The target is a DUF779 domain-containing protein from an unclassified Campylobacter, possibly just one domain of it, and the binder is a nanobody. Every structure and outcome here is computed, with each mutation's effect inferred from a predicted complex and never measured.

Target sequence: MLKASKNALDLIEKLKALYPNFIIYVSGGCCDGSALMVYDDFKLGENDYKLGEIENIGIFVHIKHYKAYLEGKNLELDATRGRGSEFSLDYELNEHFLLHSELCEI

Starting nanobody: QVQLVESGGGLVQSGDSLRLSCTASGRISSFNFLGWYRQAPGKRRELVADIAGQGITIYADSVKGRFTISRDNTKDTVYLQMNSLKPEDTAVYYCNAYNEFTLREYWGKGTQVTVSS

The predicted pose of the binder on its target:
């Protein structure tokens, strides 16, 4: 089950004001606090699994990552201050997305 | 850069065993996911087995109990032991490496496995 925090919803709205469309792609390891990536030019392919949608924004992950770390877990899309990757559209907003899993927090 | 080299494919009979190997040349330490896909004629390529760091394994339901994946990180090599092979396992088997931090994915050229009745 994928849910979003208020912080994540707020960042999505900021991004919608700047970009007509985009996706969010999970990167990094489980429980390591890695920033997710925001792209408007990502070409989705056979290994890209859709975790869900938040405010009509697709949230994706590689199928191998999904199967290894995320399947069957409660997930929360969150956001926090600070720059993530320079290749992510949210870099200039000085905010980035995070993915929380209840099991990874143990 | 990173090259994936498969070996071990071939023609076998139903019930036989076969062992595939995939060796990564280059710096594989950043790839946490190494595994195997297969593509049968007229079908989409499907994930067969994968092993992540720390030994977490993934198997397709159709191969559970028959196939075993293992990894030797000192040799940057992943193995697929295929037991009790069936004609339905006939496919080109592709090695795949995925880096979850850079989002980069690499494919081998594939090795043919043919299982006759």
């Amino acid at each position: 089950m994928l849910k979003a925090s208020k912080n994540a919803l707020d960042l999505i709205e900021k991004l919608k004001a700047l970009y007509p469309n985009f996706i969010i792609y999970v990167s990094g390891g489980c429980c390591d606090g890695s920033a997710l990536m925001v792209y408007d030019d990502f070409k989705l392919g056979e290994n890209d699994y859709k975790l869900g949608e938040i405010e009509n924004i697709g949230i994706f992950v590689h199928i191998k990552h999904y199967k290894a770390y995320l399947e069957g877990k409660n997930l929360e899309l969150d956001a926090t201050r600070g720059r993530g990757s320079e290749f992510s559209l949210d870099y200039e907003l000085n905010e980035h997305f995070l993915l929380h899993s209840e099991l990874c927090e143990i | 850069q990173v090259q994936l080299v498969e070996s071990g494919g071939g023609l076998v009979q139903s019930g036989d065993s076969l062992r595939l190997s995939c060796t990564a040349s280059g710096r594989i330490s950043s790839f946490n996911f190494l595994g195997w896909y297969r593509q049968a004629p007229g079908k989409r390529r499907e994930l067969v087995a994968d092993i992540a760091g720390q030994g977490i394994t993934i198997y397709a339901d159709s191969v559970k109990g028959r196939f075993t994946i293992s990894r030797d990180n000192t040799k940057d090599t992943v193995y697929l032991q295929m037991n009790s092979l069936k004609p339905e396992d006939t496919a080109v088997y592709y090695c795949n490496a995925y880096n979850e931090f850079t989002l980069r994915e690499y494919w081998g050229k594939g090795t043919q496995v043919t299982v006759s009745s």

Numbering runs sequentially along each chain, with no antibody scheme. The nanobody sits against a target helix, where its F33, Y37, L47, D50, I58 and N96 surround the target's K64, and D50 forms a salt bridge with it. Its CDR3 loop lays Y98 against the target's H62 and reaches the target's loop around G28. Each variant is compared with its parent, the best design so far.

G35D+G53I+Y98F is predicted to bind far worse than the starting design. In the parent, the binder's G35 and G53 only graze the target's K64 and Y69, while Y98 packs against H62. The variant has no reliable pose, so its contacts are unknown and the cause could lie with any of the mutations.

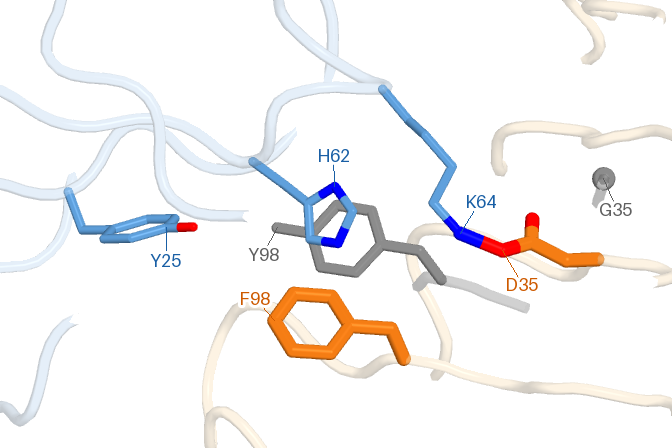
Y98F and G35D near the target's Y25, H62 and K64, with old side chains in gray, new ones in orange and target residues in blue. Here and below, any dashes link polar atoms that lie close in one sampled model; the text follows the consensus of the predictions, so the two can differ.

A97V+F101Y is predicted to bind better and becomes the parent. Position 97 stays marginal to the target's K64. Where F101 simply rested on the target's G28, tyrosine adds hydrogen bonds to D32 and the backbone of G29, and its own backbone bonds to S27. A hydroxyl plausibly suits this polar loop, though the two mutations are not tested apart.

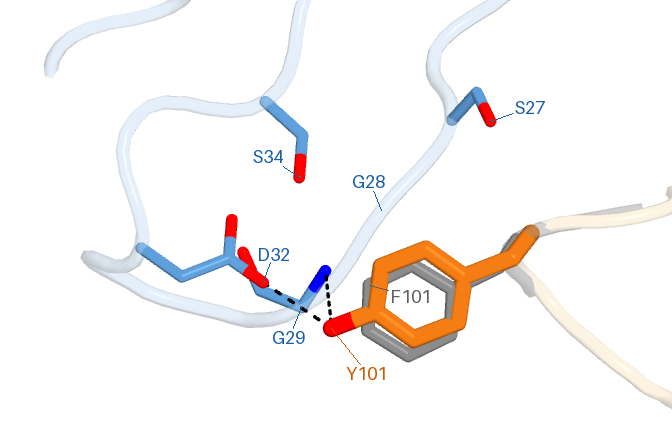
F101Y beside the target's S27, G28, G29, D32 and S34.

With L34V+I58S+N96R, predicted binding is much weaker, and no dependable pose emerges. The parent's N96 hydrogen-bonds to the target's K64, I58 lies against K64, K67 and A68, and L34 is peripheral. Arginine may bring an unwelcome positive charge to the lysine, while serine gives up greasy surface.

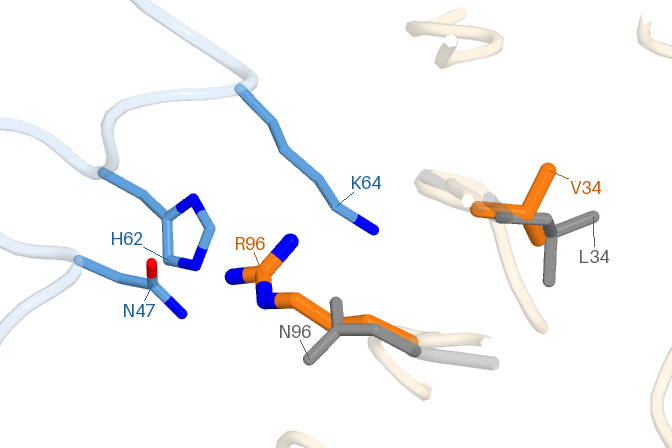
N96R and L34V near the target's N47, H62 and K64, with the variant overlaid on the parent's pose.

I56P+E100Y+Y101K is expected to hurt. Y100 spreads onto the target's G29, H65 and Y69, and K101 forms a salt bridge with D32, but the old tyrosine's packing on G28 and bond to G29 disappear. P56 keeps A68 and loses Y69. Among other shifts, the binder's L47 and N96 stop packing against K64, so the new contacts may not repay those lost.

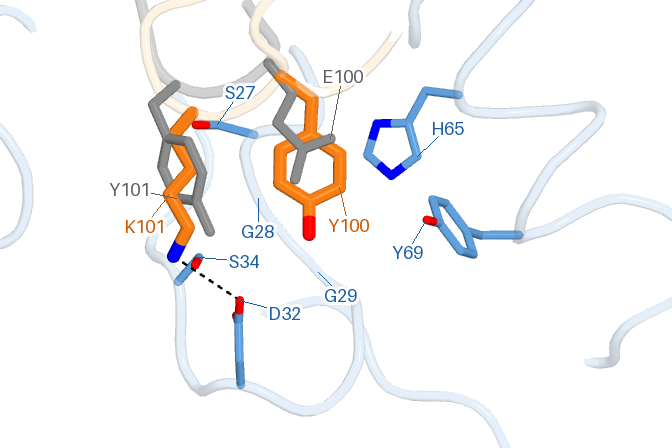
E100Y and Y101K with the target's S27, G28, G29, D32, S34, H65 and Y69.

I56L+Y98F is predicted to bind far more weakly. Both changes look conservative: one reshapes the side chain lying on the target's A68 and Y69, and the other removes a hydroxyl from the ring against H62. The model cannot place this variant with confidence, leaving their separate effects unclear.

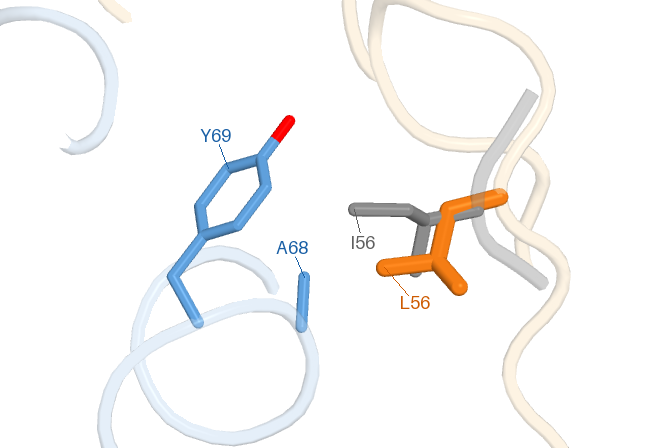
I56L next to the target's A68 and Y69.

Y98H alone is expected to hurt badly, and it yields no trustworthy pose. Histidine is still aromatic, but its smaller, more polar ring may not reproduce tyrosine's fit against the target's H62.

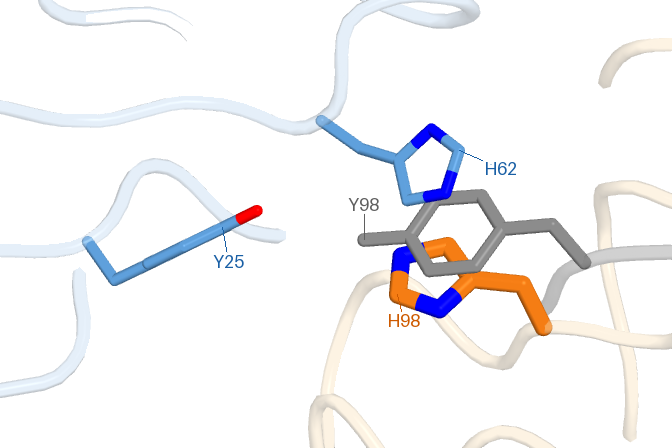
Y98H beside the target's Y25 and H62.

Y98L is also predicted to bind much worse, again without a settled pose. Leucine offers the target's H62 a hydrophobic surface but no flat ring or hydroxyl, which suggests that greasiness alone is not enough here.

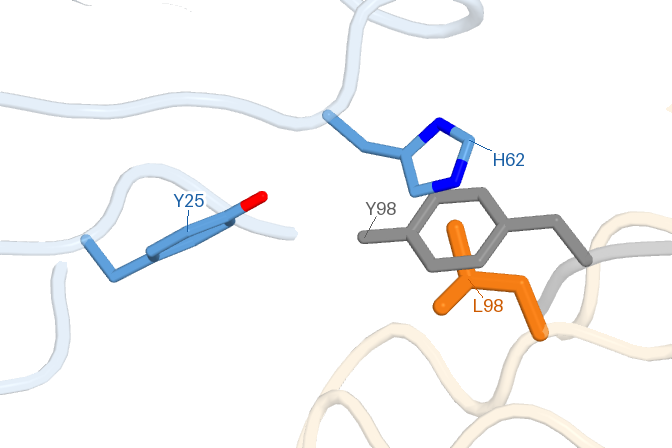
Y98L beside the target's Y25 and H62.

For G35L+Y98I, the prediction is far weaker binding, with no reliable placement. Isoleucine removes the ring from the target's H62, and leucine adds bulk where glycine hardly reached K64. The result fits a preference for tyrosine at 98, but says little about position 35 by itself.

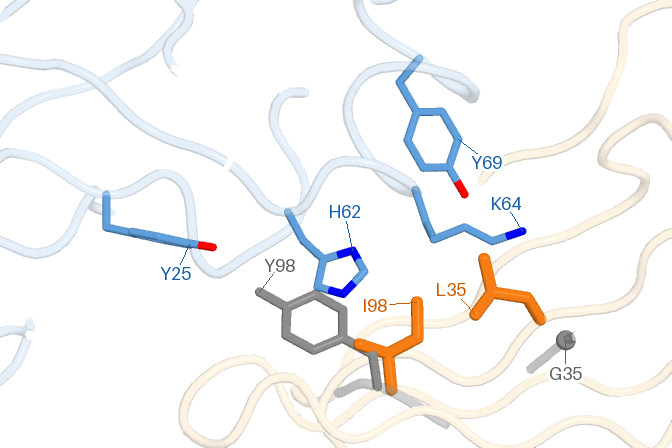
Y98I and G35L near the target's Y25, H62, K64 and Y69.

I58V is predicted to bind more tightly and is carried forward. This CDR2 side chain loses a methyl group, keeping its packing against the target's K67 and A68 while withdrawing from K64. Trimming it may ease crowding around the lysine, although the contacts alone do not explain the gain.

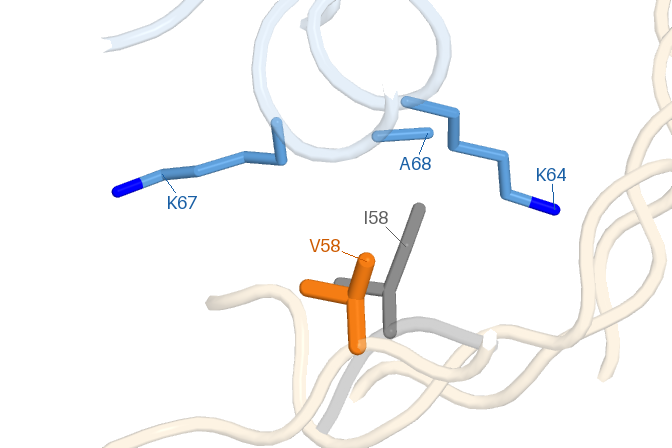
I58V against the target's K64, K67 and A68.

L34D is expected to weaken binding sharply. Both side chains only brush the target's K64, and the one contact change elsewhere is added packing of the binder's Y101 on D32, so the interface offers no explanation. This position usually points into a nanobody's core, where a charge could disturb the fold.

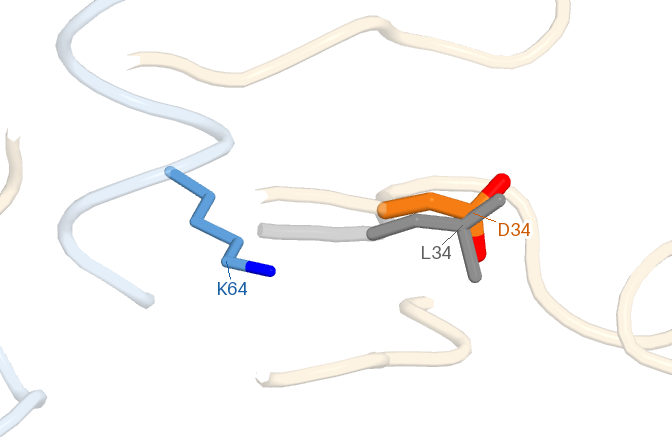
L34D near the target's K64.

Y101A is predicted to bind worse. Alanine gives up the packing on the target's G28 and the hydrogen bonds to S27, G29 and D32. Its neighbors loosen too: the binder's E100 loses its backbone bonds to S27 and G28, and L103 comes off S27. The tyrosine seems to hold this whole stretch of CDR3 against the target loop.

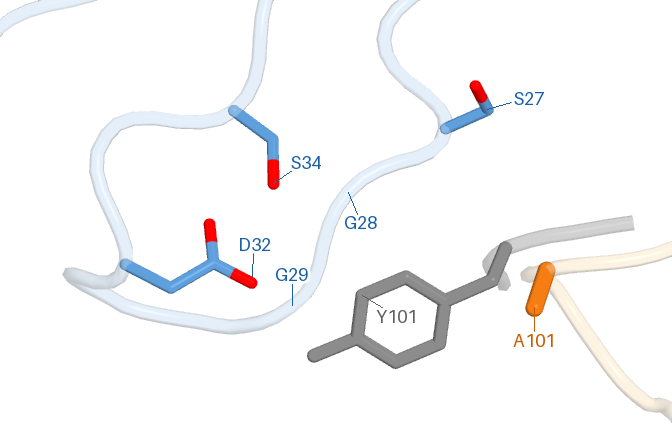
Y101A with the target's S27, G28, G29, D32 and S34.

N32S+G53S+Q54S is expected to help and becomes the new parent. Q54 only skimmed the target's Y69, whereas S54 packs against it and forms a hydrogen bond, and the binder's I56 picks up packing on A68. Neither S32 nor S53 makes a lasting contact. A short polar side chain at 54 may let CDR2 sit closer, but the credit belongs to the set.

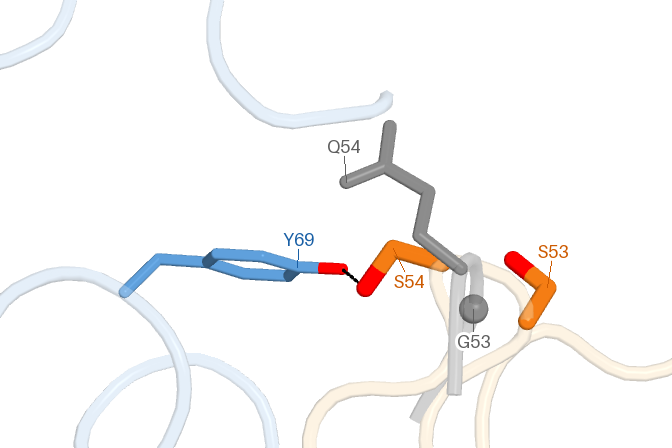
Q54S and G53S near the target's Y69.

Predicted binding is far worse for D50E+I56W, which finds no convincing pose. Glutamate lengthens the acid that pairs with the target's K64, and tryptophan greatly enlarges the side chain on A68 and Y69. Either could crowd the helix.

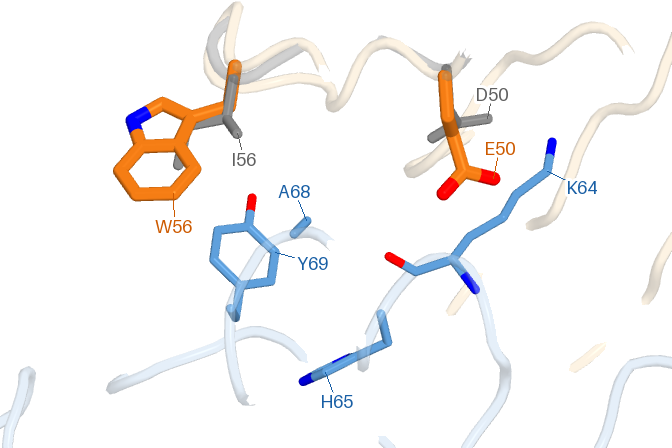
I56W and D50E near the target's K64, H65, A68 and Y69, with the variant overlaid on the parent's pose.

Y101V+E105I is predicted to bind much more weakly, and its position on the target is uncertain. Valine cannot make tyrosine's side-chain hydrogen bonds to the target's G29 and D32, nor can isoleucine replace E105's bonds to N47 and H62. The pair probably removes polar anchors from two parts of CDR3 at once.

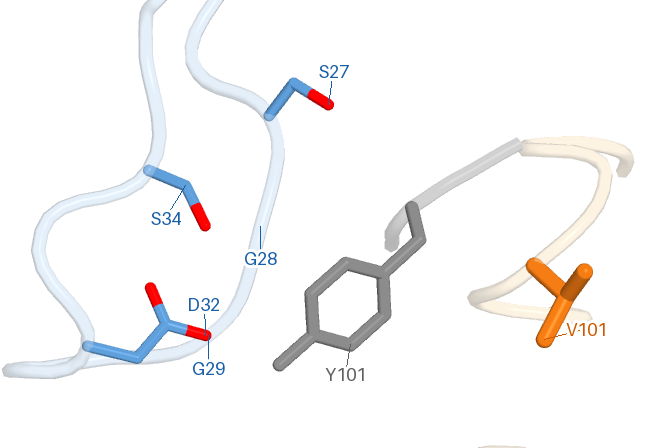
Y101V near the target's S27, G28, G29, D32 and S34, with the variant overlaid on the parent's pose.

D50Y+S54R+Y98H is expected to hurt severely and gives no reliable complex. It removes the acid facing the target's K64, puts a long, charged side chain where serine met Y69, and changes the ring against H62. Y98H was already very costly alone, so little can be learned about the other two.

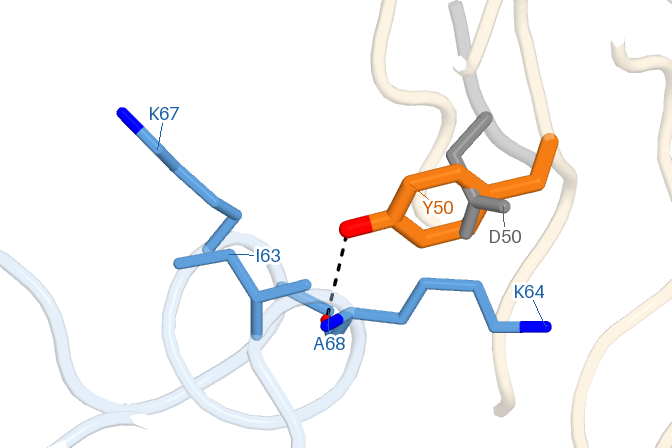
D50Y near the target's I63, K64, K67 and A68.

G35N+N96Q+V97I is likewise predicted to bind far worse, with no credible pose. All three binder positions lie near the target's K64, though only N96 hydrogen-bonds to it, and each grows larger. Overfilling that space is a possible cause.

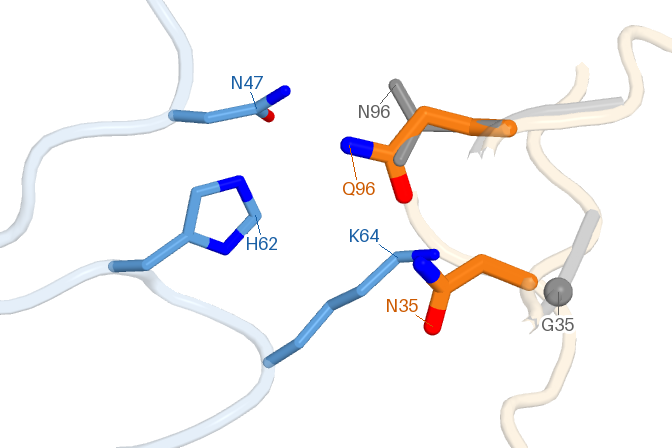
N96Q and G35N near the target's N47, H62 and K64, with the variant overlaid on the parent's pose.

The prediction for F33Y+D50F+V58L is much weaker binding. Y33 keeps the old contacts with the target's K64, H65 and Y69. F50 packs against K64, K67 and A68 but cannot form the salt bridge, and L58 loses A68. The binder's I56 also leaves A68, while N96 loses its backbone bond and packing with K64. Extra hydrophobic contact appears to be a poor trade for the lysine's polar partners.

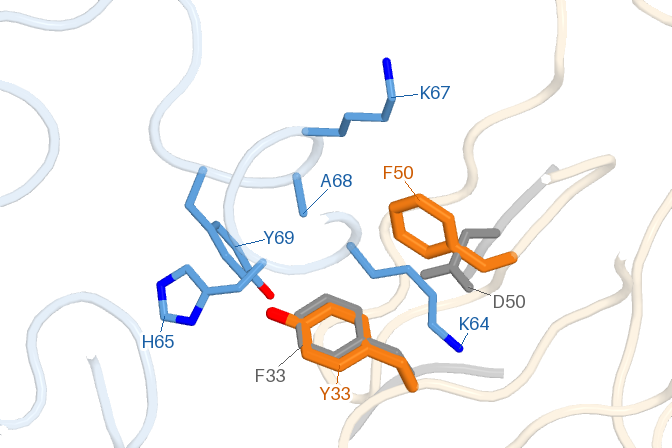
F33Y and D50F against the target's K64, H65, K67, A68 and Y69.

A52F+Y101V+L103F is expected to do substantial harm, and the model settles on no firm pose. It takes Y101's ring and hydroxyl away from the target loop and adds rings at A52, on the fringe of the target's Y69, and at L103, which lay against Y25, S27 and Y39. Lost bonds and added bulk could both contribute.

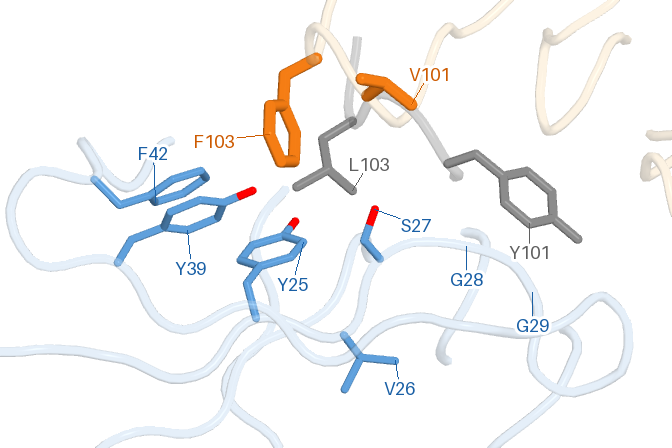
L103F and Y101V near the target's Y25, V26, S27, G28, G29, Y39 and F42.

D50E on its own is predicted to bind far more weakly, with no dependable pose. The charge is unchanged and the side chain is just one methylene longer. That suggests the salt bridge to the target's K64 depends on aspartate's exact reach.

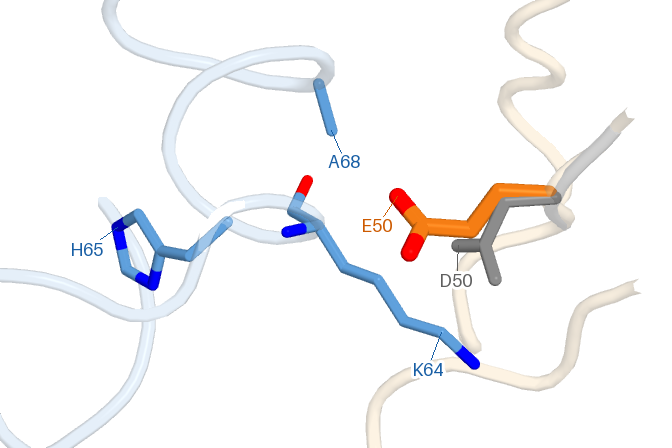
D50E near the target's K64, H65 and A68, with the variant overlaid on the parent's pose.

The best design overall carries N32S+G53S+Q54S+I58V+A97V+F101Y. It is predicted to bind far better than the starting nanobody, and its interface is modelled with confidence.

Final nanobody: QVQLVESGGGLVQSGDSLRLSCTASGRISSFSFLGWYRQAPGKRRELVADIASSGITVYADSVKGRFTISRDNTKDTVYLQMNSLKPEDTAVYYCNVYNEYTLREYWGKGTQVTVSS

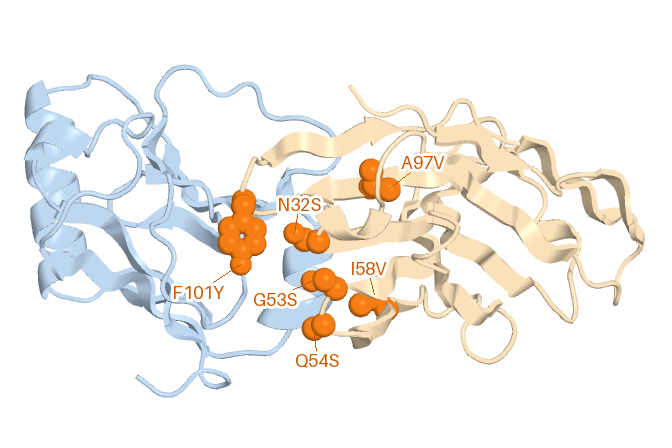
The final complex, with the target in pale blue, the binder in pale orange and side chains that differ from the start as orange spheres.

The predictions favor a binder that fits closely around the target's K64, with a short acid at 50, backed by N96 and the packing of F33, Y37 and L47. Along the same helix they favor compact side chains: valine at 58 against K67 and A68, isoleucine at 56 against A68 and Y69, and, on less direct evidence, serine at 54 beside Y69.

In CDR3 they favor tyrosine at 98 against the target's H62, and tyrosine at 101, where a ring and hydroxyl together engage the loop from S27 to D32. The binder's E100 and L103 support that loop contact, while E105 and R45 supply polar links to the target's N47, H62 and E46, though none of these four is tested alone.

The changes to avoid, by these predictions, are lengthening D50, replacing either CDR3 tyrosine at 98 or 101, and putting an acid at 34. Added bulk around the target's K64 also looks unfavorable, although apart from D50E that evidence comes from combined mutations.